Interviewer: What is the target, and where do the two chains start?
The target is the excreted virulence factor EspC, a type VII secretion (ESX) protein from Cellulomonas sp. SLBN-39, and the sequence may be one domain of it: MVSTPSTHPPDSSEAFERLLEDRGRALDAAGDTDGAGGLSSVRGLIWYAKGHEGVISATRAYTFASHRAEAYEQEADLYAHAGDVAREQVARRAAAAIRDVMAEGLGG
The binder is a 73-residue minibinder, starting here: NKKISEKERQAIIMIIKLMISRLKEILLVLEVILDIYEKQGASPEKIEKVKNQIKETKEKIKKLEELLEEVKS

The predicted pose of the binder on its target:
């Protein structure tokens, strides 16, 4: 059952969560499962952090996304150093997807 | 013997940085959990456990930051 998208103050993570979901579905449909996976991992982190409370701030959600993107980028750098281009590209697409959605959410 | 190449040294630096990044992510999550527990009035035992996890995570980060500086020389 789809609940109302509602109603929380502008500073809640709900709008960002919806954007992550929408763009994840679009990436998956376009065949970019690596980008979709990156967005899904951020959604999972947000979901885990708010499990008992049900609401976290948009600021905290963007911080989680930023840290996750940075981790993917560091992982990609390690794979590039090791010459593992396939795994490097998986991590870079995941990070790029996260950063694109963050930019979209902040820019409006 | 423990002679390492510059390429191996750079890989070690990258690994340590990644470990620090993952621990910092864990620390952010633990701090949210603690905030929630304190606001909900969770048991002193649960609060103390999370506080100890935060302390341990900070200590791990500090040790890795020291190791990183040593490897970077």
């Amino acid at each position: 059952m789809v609940s109302t998208p509602s109603t929380h103050p502008p500073d809640s993570s709900e709008a960002f969560e919806r954007l992550l979901e929408d763009r994840g579905r679009a990436l998956d449909a376009a065949g970019d499962t690596d980008g979709a996976g990156g967005l899904s991992s951020v959604r999972g982190l947000i979901w885990y952090a708010k499990g008992h409370e049900g609401v976290i701030s948009a600021t905290r959600a963007y911080t989680f996304a930023s840290h996750r993107a940075e981790a993917y980028e560091q992982e990609a750098d390690l794979y590039a150093h090791a010459g593992d281009v396939a795994r490097e590209q998986v991590a870079r697409r995941a990070a790029a997807a996260i950063r694109d959605v963050m930019a979209e959410g902040l820019g409006g | 013997n423990k002679k390492i190449s510059e390429k191996e040294r750079q890989a070690i630096i990258m690994i340590i940085k990644l470990m620090i990044s993952r621990l910092k992510e864990i620390l952010l999550v633990l701090e949210v959990i603690l905030d929630i527990y304190e606001k909900q009035g969770a048991s002193p035992e649960k609060i103390e456990k999370v506080k100890n996890q935060i302390k341990e995570t900070k200590e791990k980060i500090k040790k890795l930051e020291e190791l990183l500086e040593e490897v970077k020389s």

Designer: The site is mostly helical. It includes the target's L45, Y48, A49 and K50, a loop from G51 to I56, and a long helical face from R60 to H81. It mixes greasy and aromatic residues (L45, Y48, F64, L78) with charged ones (R60, R68, E75). The binder meets it with its first helix. At the start, the binder's V29 sits on L45, Y48 and F64, its L28 on F64 and H67, and its M14 on L78 and H81. Its E25 pairs with R68 and its D35 with R60. Everything here is computed, structures included: each verdict on binding comes from a model's score for the interface, not from a measurement.

Interviewer: The first step makes three substitutions: K to E at position 17, V to A at position 32 and I to L at position 36. What do those residues touch?

Designer: In the starting design, the baseline for now, V32 packs against the target's A49, R60 and F64. K17 only grazes Q74, and I36 only grazes A49 and E53. Together the substitutions are predicted to be strongly deleterious, so the baseline stays. The model can't place this variant with confidence, so there are no new contacts to read. Reversing the charge at 17 may contribute, but the three changes can't be separated.

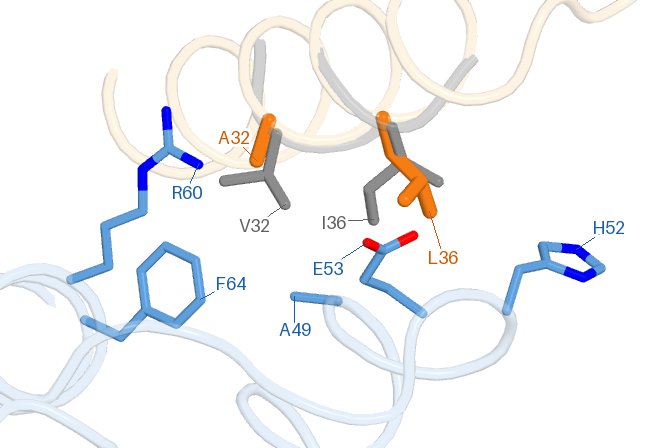
V32A and I36L laid onto the baseline's pose, near the target's A49, H52, E53, R60 and F64, with old side chains gray, new ones orange and target residues blue. In every panel, a dashed line is a polar contact in that particular model; only those that persist from model to model count as bonds in the text.

Interviewer: Now Q to R at position 10, M to Q at position 14 and D to E at position 35.

Designer: Q10 lightly touches H81, M14 lies on L78 and H81, and D35 forms a salt bridge with R60. This step, too, is predicted to be very harmful, and the baseline is unchanged. No reliable pose comes back. One plausible reason is that Q14 puts a polar group where a greasy side chain had covered L78.

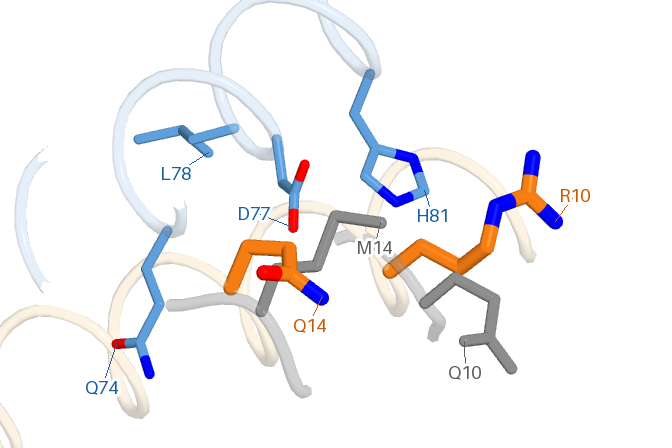
M14Q and Q10R, near the target's Q74, D77, L78 and H81.

Interviewer: What about L to V at position 18, V to A at position 32 again, and I to K at position 33?

Designer: L18 packs on E75, V32 on A49, R60 and F64, and I33 barely meets Y48. The combination is predicted to be beneficial, and all three substitutions join the baseline. V18 now covers Q74 as well as E75, while A32 keeps only R60. K33's side chain hydrogen-bonds to the backbone of Y48 and rests on Y48 and A49. D35 loses its salt bridge with R60. The likeliest gain is at 33, where lysine can make a polar contact that isoleucine can't.

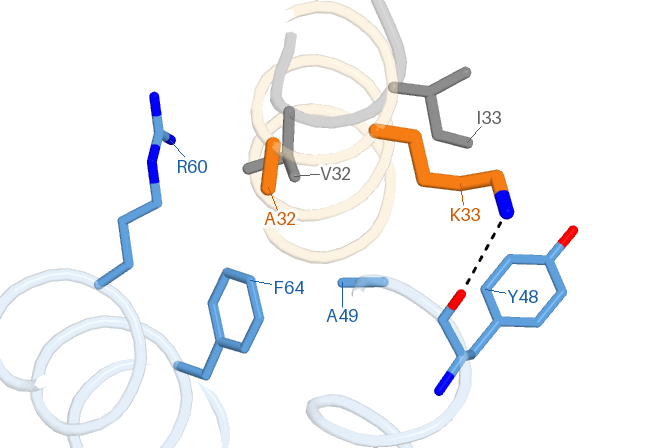
V32A and I33K, near the target's Y48, A49, R60 and F64.

Interviewer: The next step has D to E at position 35, Q to I at position 53 and E to K at position 65.

Designer: D35 now hardly reaches R60. Q53 and E65 are on the second helix, with no steady contact to the target. The step is predicted to be helpful, and its substitutions are carried forward. E35 restores the salt bridge with R60, perhaps because glutamate is one carbon longer than aspartate. Positions 53 and 65 still don't touch the target, so any effect they have would be indirect.

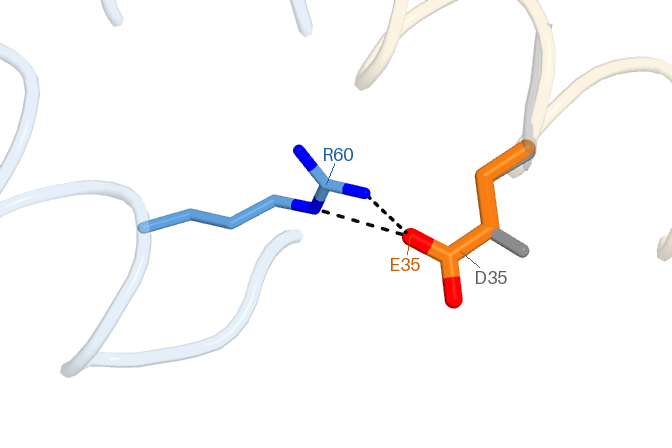
D35E, beside the target's R60.

Interviewer: Then V to A at position 18 and I to M at position 36?

Designer: V18 packs on Q74 and E75. I36 now packs on K50 and G54. Making both changes is predicted to be severely deleterious, so neither is kept. The variant has no trustworthy pose. Alanine offers less surface than valine at 18, which may matter, but the methionine at 36 could equally be to blame.

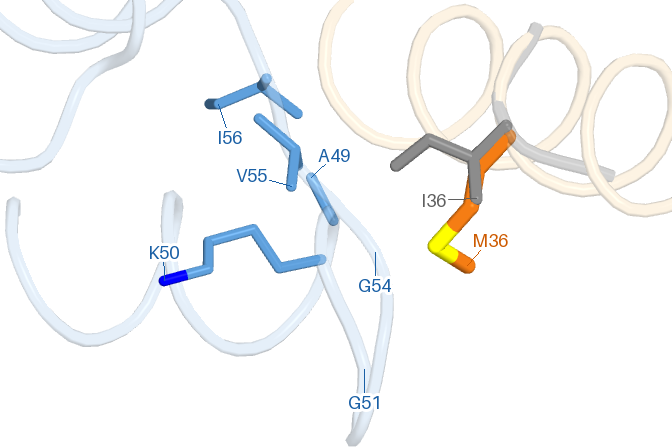
I36M laid onto the baseline's pose, near the target's A49, K50, G51, G54, V55 and I56.

Interviewer: Next come R to L at position 22, E to A at position 25 and V to S at position 29.

Designer: All three are engaged. R22 forms a salt bridge with E75. E25 packs on L45 and pairs with R68. V29 packs on L45, Y48, A49 and F64. Replacing them is predicted to be harmful by a wide margin, and the baseline holds. The model finds no dependable placement. The step removes two charges that face opposite charges and puts a polar serine among greasy residues, and any of these could be costly.

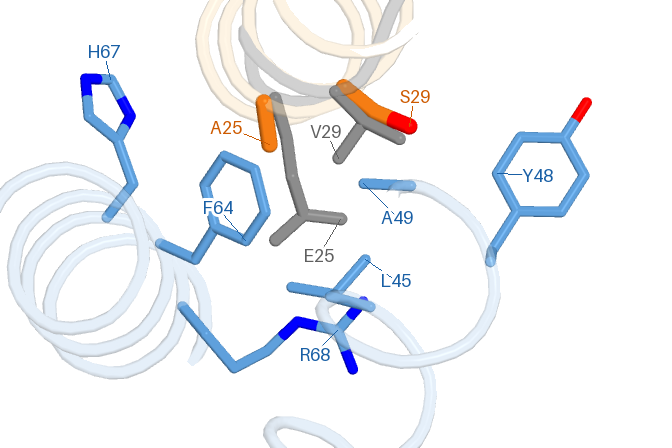
V29S and E25A laid onto the baseline's pose, near the target's L45, Y48, A49, F64, H67 and R68.

Interviewer: And S to V at position 21, E to K at position 25 and A to I at position 32?

Designer: S21 hydrogen-bonds to Q74, E25 has the L45 and R68 contacts just described, and A32 packs on R60. The prediction is heavily deleterious, and nothing is carried forward. Again the pose is unreliable. K25 would bring a positive charge towards the positive R68, so repulsion is a reasonable suspicion, though the other two changes may share the blame.

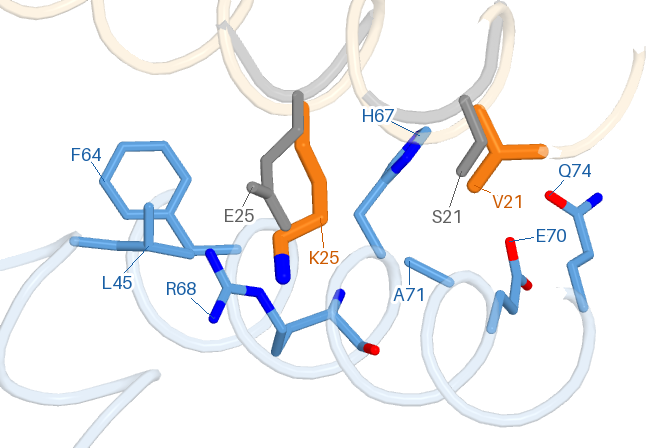
E25K and S21V laid onto the baseline's pose, near the target's L45, F64, H67, R68, E70, A71 and Q74.

Interviewer: This step tries K to R at position 7, M to F at position 14 and I to Y at position 36.

Designer: K7 packs on H81 and makes a hydrogen bond to it through its own backbone. M14 covers L78 and H81, and I36 covers K50 and G54. The trio is predicted to be harmful, and strongly so, which leaves the baseline alone. No confident placement emerges. The rings at 14 and 36 may be too bulky for their surroundings, but the step doesn't show which change matters.

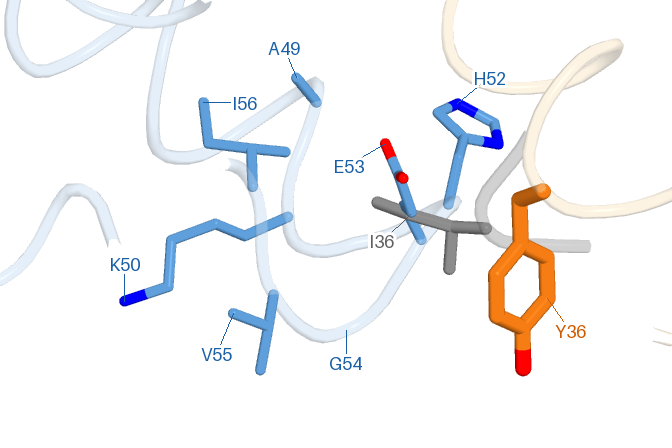
I36Y, near the target's A49, K50, H52, E53, G54, V55 and I56.

Interviewer: What of I to R at position 15 with E to A at position 31?

Designer: I15 packs on L78, and E31 lightly touches R60. The pair is predicted to be deleterious to a large degree, so the baseline remains. Its pose can't be trusted. A31 lacks the negative charge that E31 holds near the positive R60, a possible cause, but I15R isn't tested separately.

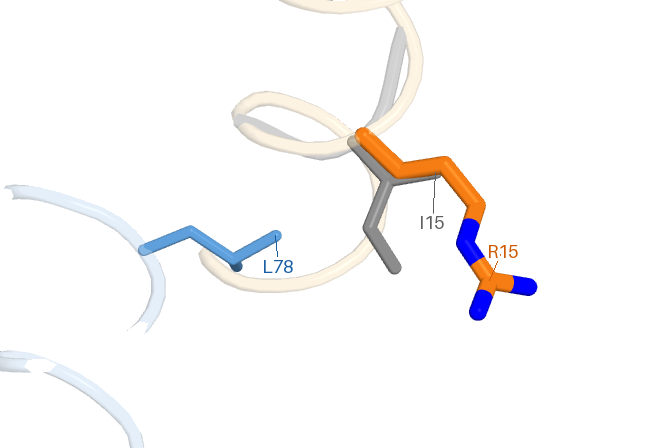
I15R laid onto the baseline's pose, beside the target's L78.

Interviewer: Then K to N at position 17 and E to S at position 31.

Designer: Both contacts are light, K17 with Q74 and E31 with R60. Even so, the step is predicted to be very harmful and is set aside. The model doesn't settle on a pose. S31 also gives up the negative charge near R60, but such light contacts don't really explain so large a drop.

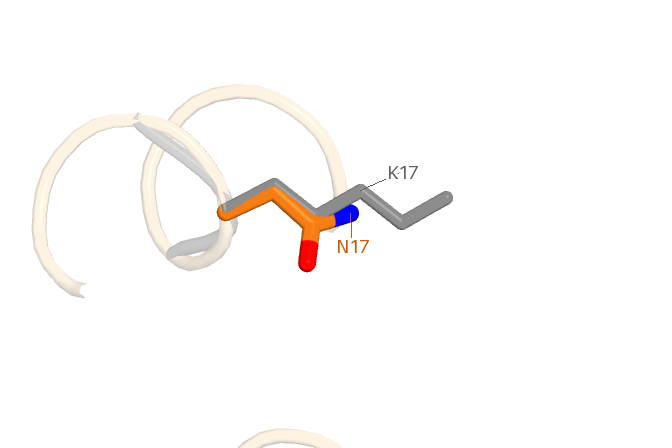
K17N laid onto the baseline's pose, with no target residue close enough to be drawn.

Interviewer: Now K to G at position 3, A to F at position 11 and S to A at position 21.

Designer: K3 has no steady contact. A11 just reaches L78 and H81, and S21 hydrogen-bonds to Q74. The combination is predicted to be deleterious, though less drastically than the step before, and the baseline stands. This time there is a pose to read: F11 packs on L78 and H81, while A21 packs on A71 but no longer bonds to Q74. Alanine's side chain can't form that hydrogen bond, which may outweigh the packing gained at 11.

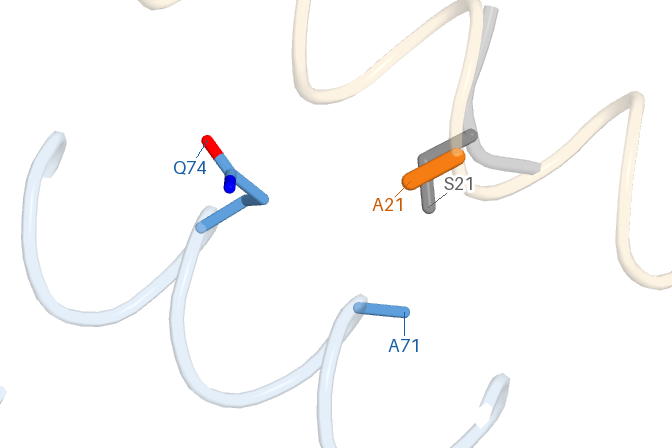
S21A, near the target's A71 and Q74.

Interviewer: M to A at position 14 and L to A at position 30?

Designer: M14 packs on L78 and H81, and L30 has no steady contact with the target. The pair is predicted to be beneficial and enters the baseline. A14 still packs on L78, and V18 now reaches L78 too. In exchange, K7 loses its contacts with H81, and R22 loses its salt bridge with E75. On contacts alone, this doesn't look like a gain, so the reason stays open.

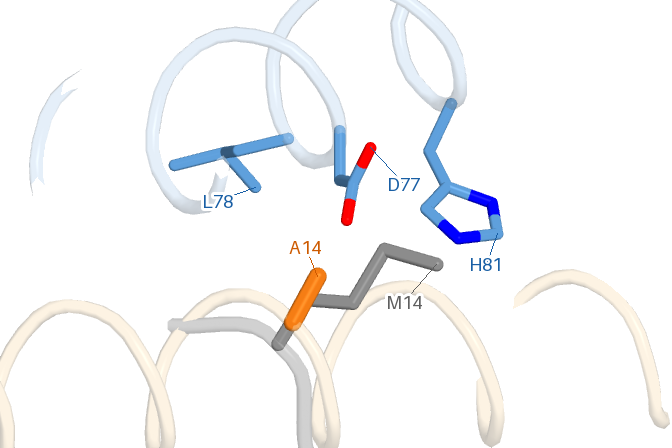
M14A, near the target's D77, L78 and H81.

Interviewer: Next, I to K at position 15 and K to E at position 58.

Designer: In the current baseline I15 only brushes L78, and K58, on the second helix, has no steady contact. The substitutions are predicted to be helpful, and both are kept. K15 still only brushes L78, and E58 still touches nothing on the target. The contacts don't explain the improvement.

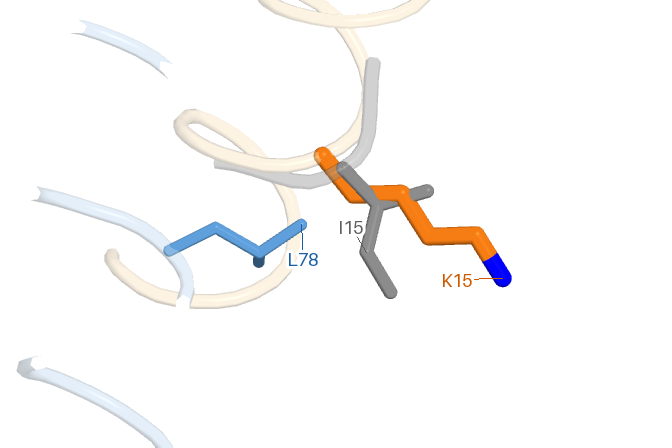
I15K, beside the target's L78.

Interviewer: And A to W at position 14 with L to V at position 28?

Designer: A14 packs on L78, and L28 packs on T63, F64 and H67. The prediction is strongly harmful, and the baseline is untouched. W14 does gain contact with D77, L78 and H81, but V28 lets go of T63. Elsewhere, S21 loses its backbone hydrogen bond to H67, E25 its packing on H67, and K33 its packing on Y48. The large tryptophan may push the helix out of a good fit, though the smaller V28 could also contribute.

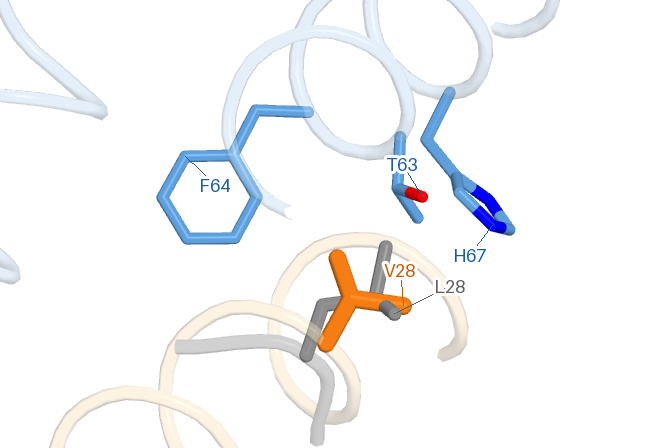
L28V, near the target's T63, F64 and H67.

Interviewer: This one pairs A to F at position 11 with R to K at position 22.

Designer: A11 lightly touches L78 and H81, and R22 now only grazes E75. The step is predicted to be neutral, and the baseline is left as it was. F11 packs on L78 and H81, and K17 gains packing on Q74, while K22 has no steady contact. Extra greasy contact at 11 apparently adds little here.

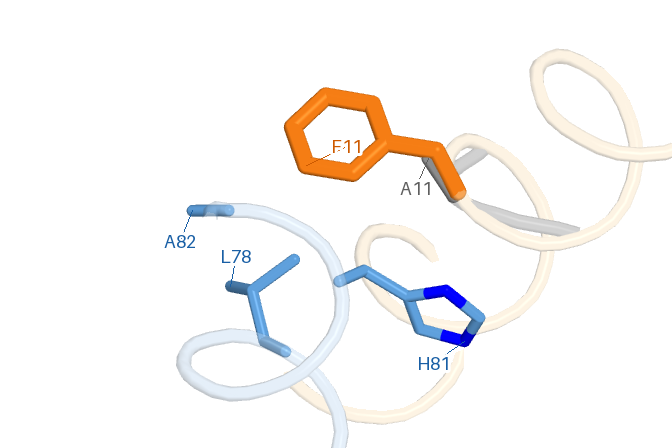
A11F, near the target's L78, H81 and A82.

Interviewer: And I to L at position 4 with V to A at position 50?

Designer: Neither residue has steady contact with the target. The pair is predicted to be harmless but no improvement, so it isn't adopted. L4 and A50 don't touch the target either, though K17 now packs on Q74 and S21 on A71. A flat result suits two mild changes away from the interface.

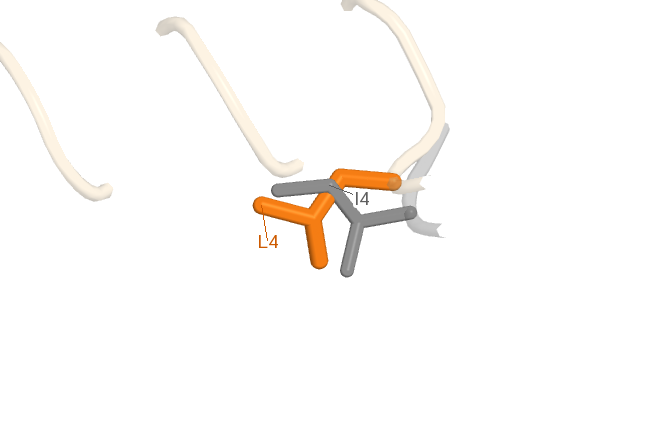
I4L, with no target residue close enough to be drawn.

Interviewer: Which design is best overall?

Designer: The baseline that came out of the step with I15K and K58E. It is predicted to be far better than the start, with a confidently modelled interface.
Its sequence: NKKISEKERQAIIAKIKVMISRLKEILLVAEAKLEIYEKQGASPEKIEKVKNIIKETEEKIKKLKELLEEVKS
It carries M14A, I15K, L18V, L30A, V32A, I33K, D35E, Q53I, K58E and E65K.

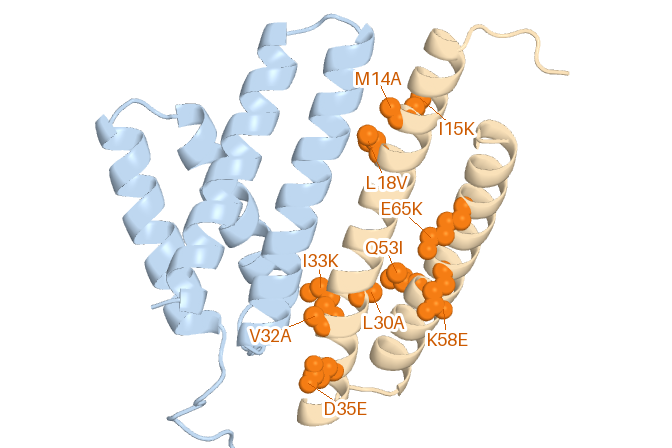
The whole final complex, with the target pale blue, the binder pale orange and the side chains that differ from the start shown as orange spheres.

Interviewer: So what does this target want from a binder?

Designer: The predictions favor one helix that matches greasy to greasy and charge to opposite charge. In the middle, L28 covers T63, F64 and H67, and V29 covers L45, Y48 and A49. Keep both greasy, since serine at 29 and valine at 28 appear only in steps that fail badly. Keep a negative charge at 25 for R68, because both alanine and lysine there coincide with large losses. Glutamate at 35 suits R60, though it also appears in one failed combination.

At 33, lysine is favored for its reach to the backbone of Y48. Position 36 favors isoleucine, which ends up against G54, V55 and I56; leucine, methionine and tyrosine all sit in failed combinations. Small, greasy side chains do well at 14, 18 and 32: alanine, valine and alanine. Alanine at 32 fails in one set and succeeds in another, so its partners matter. Serine is the safer choice at 21.

Avoid bulky rings at 14, and don't assume that more contact means a better score. Be wary of changing K17 or E31, even though their contacts are light. Most of these lessons come from substitutions made together, so they are leads to test one at a time, and whether any of these designs really binds is unknown.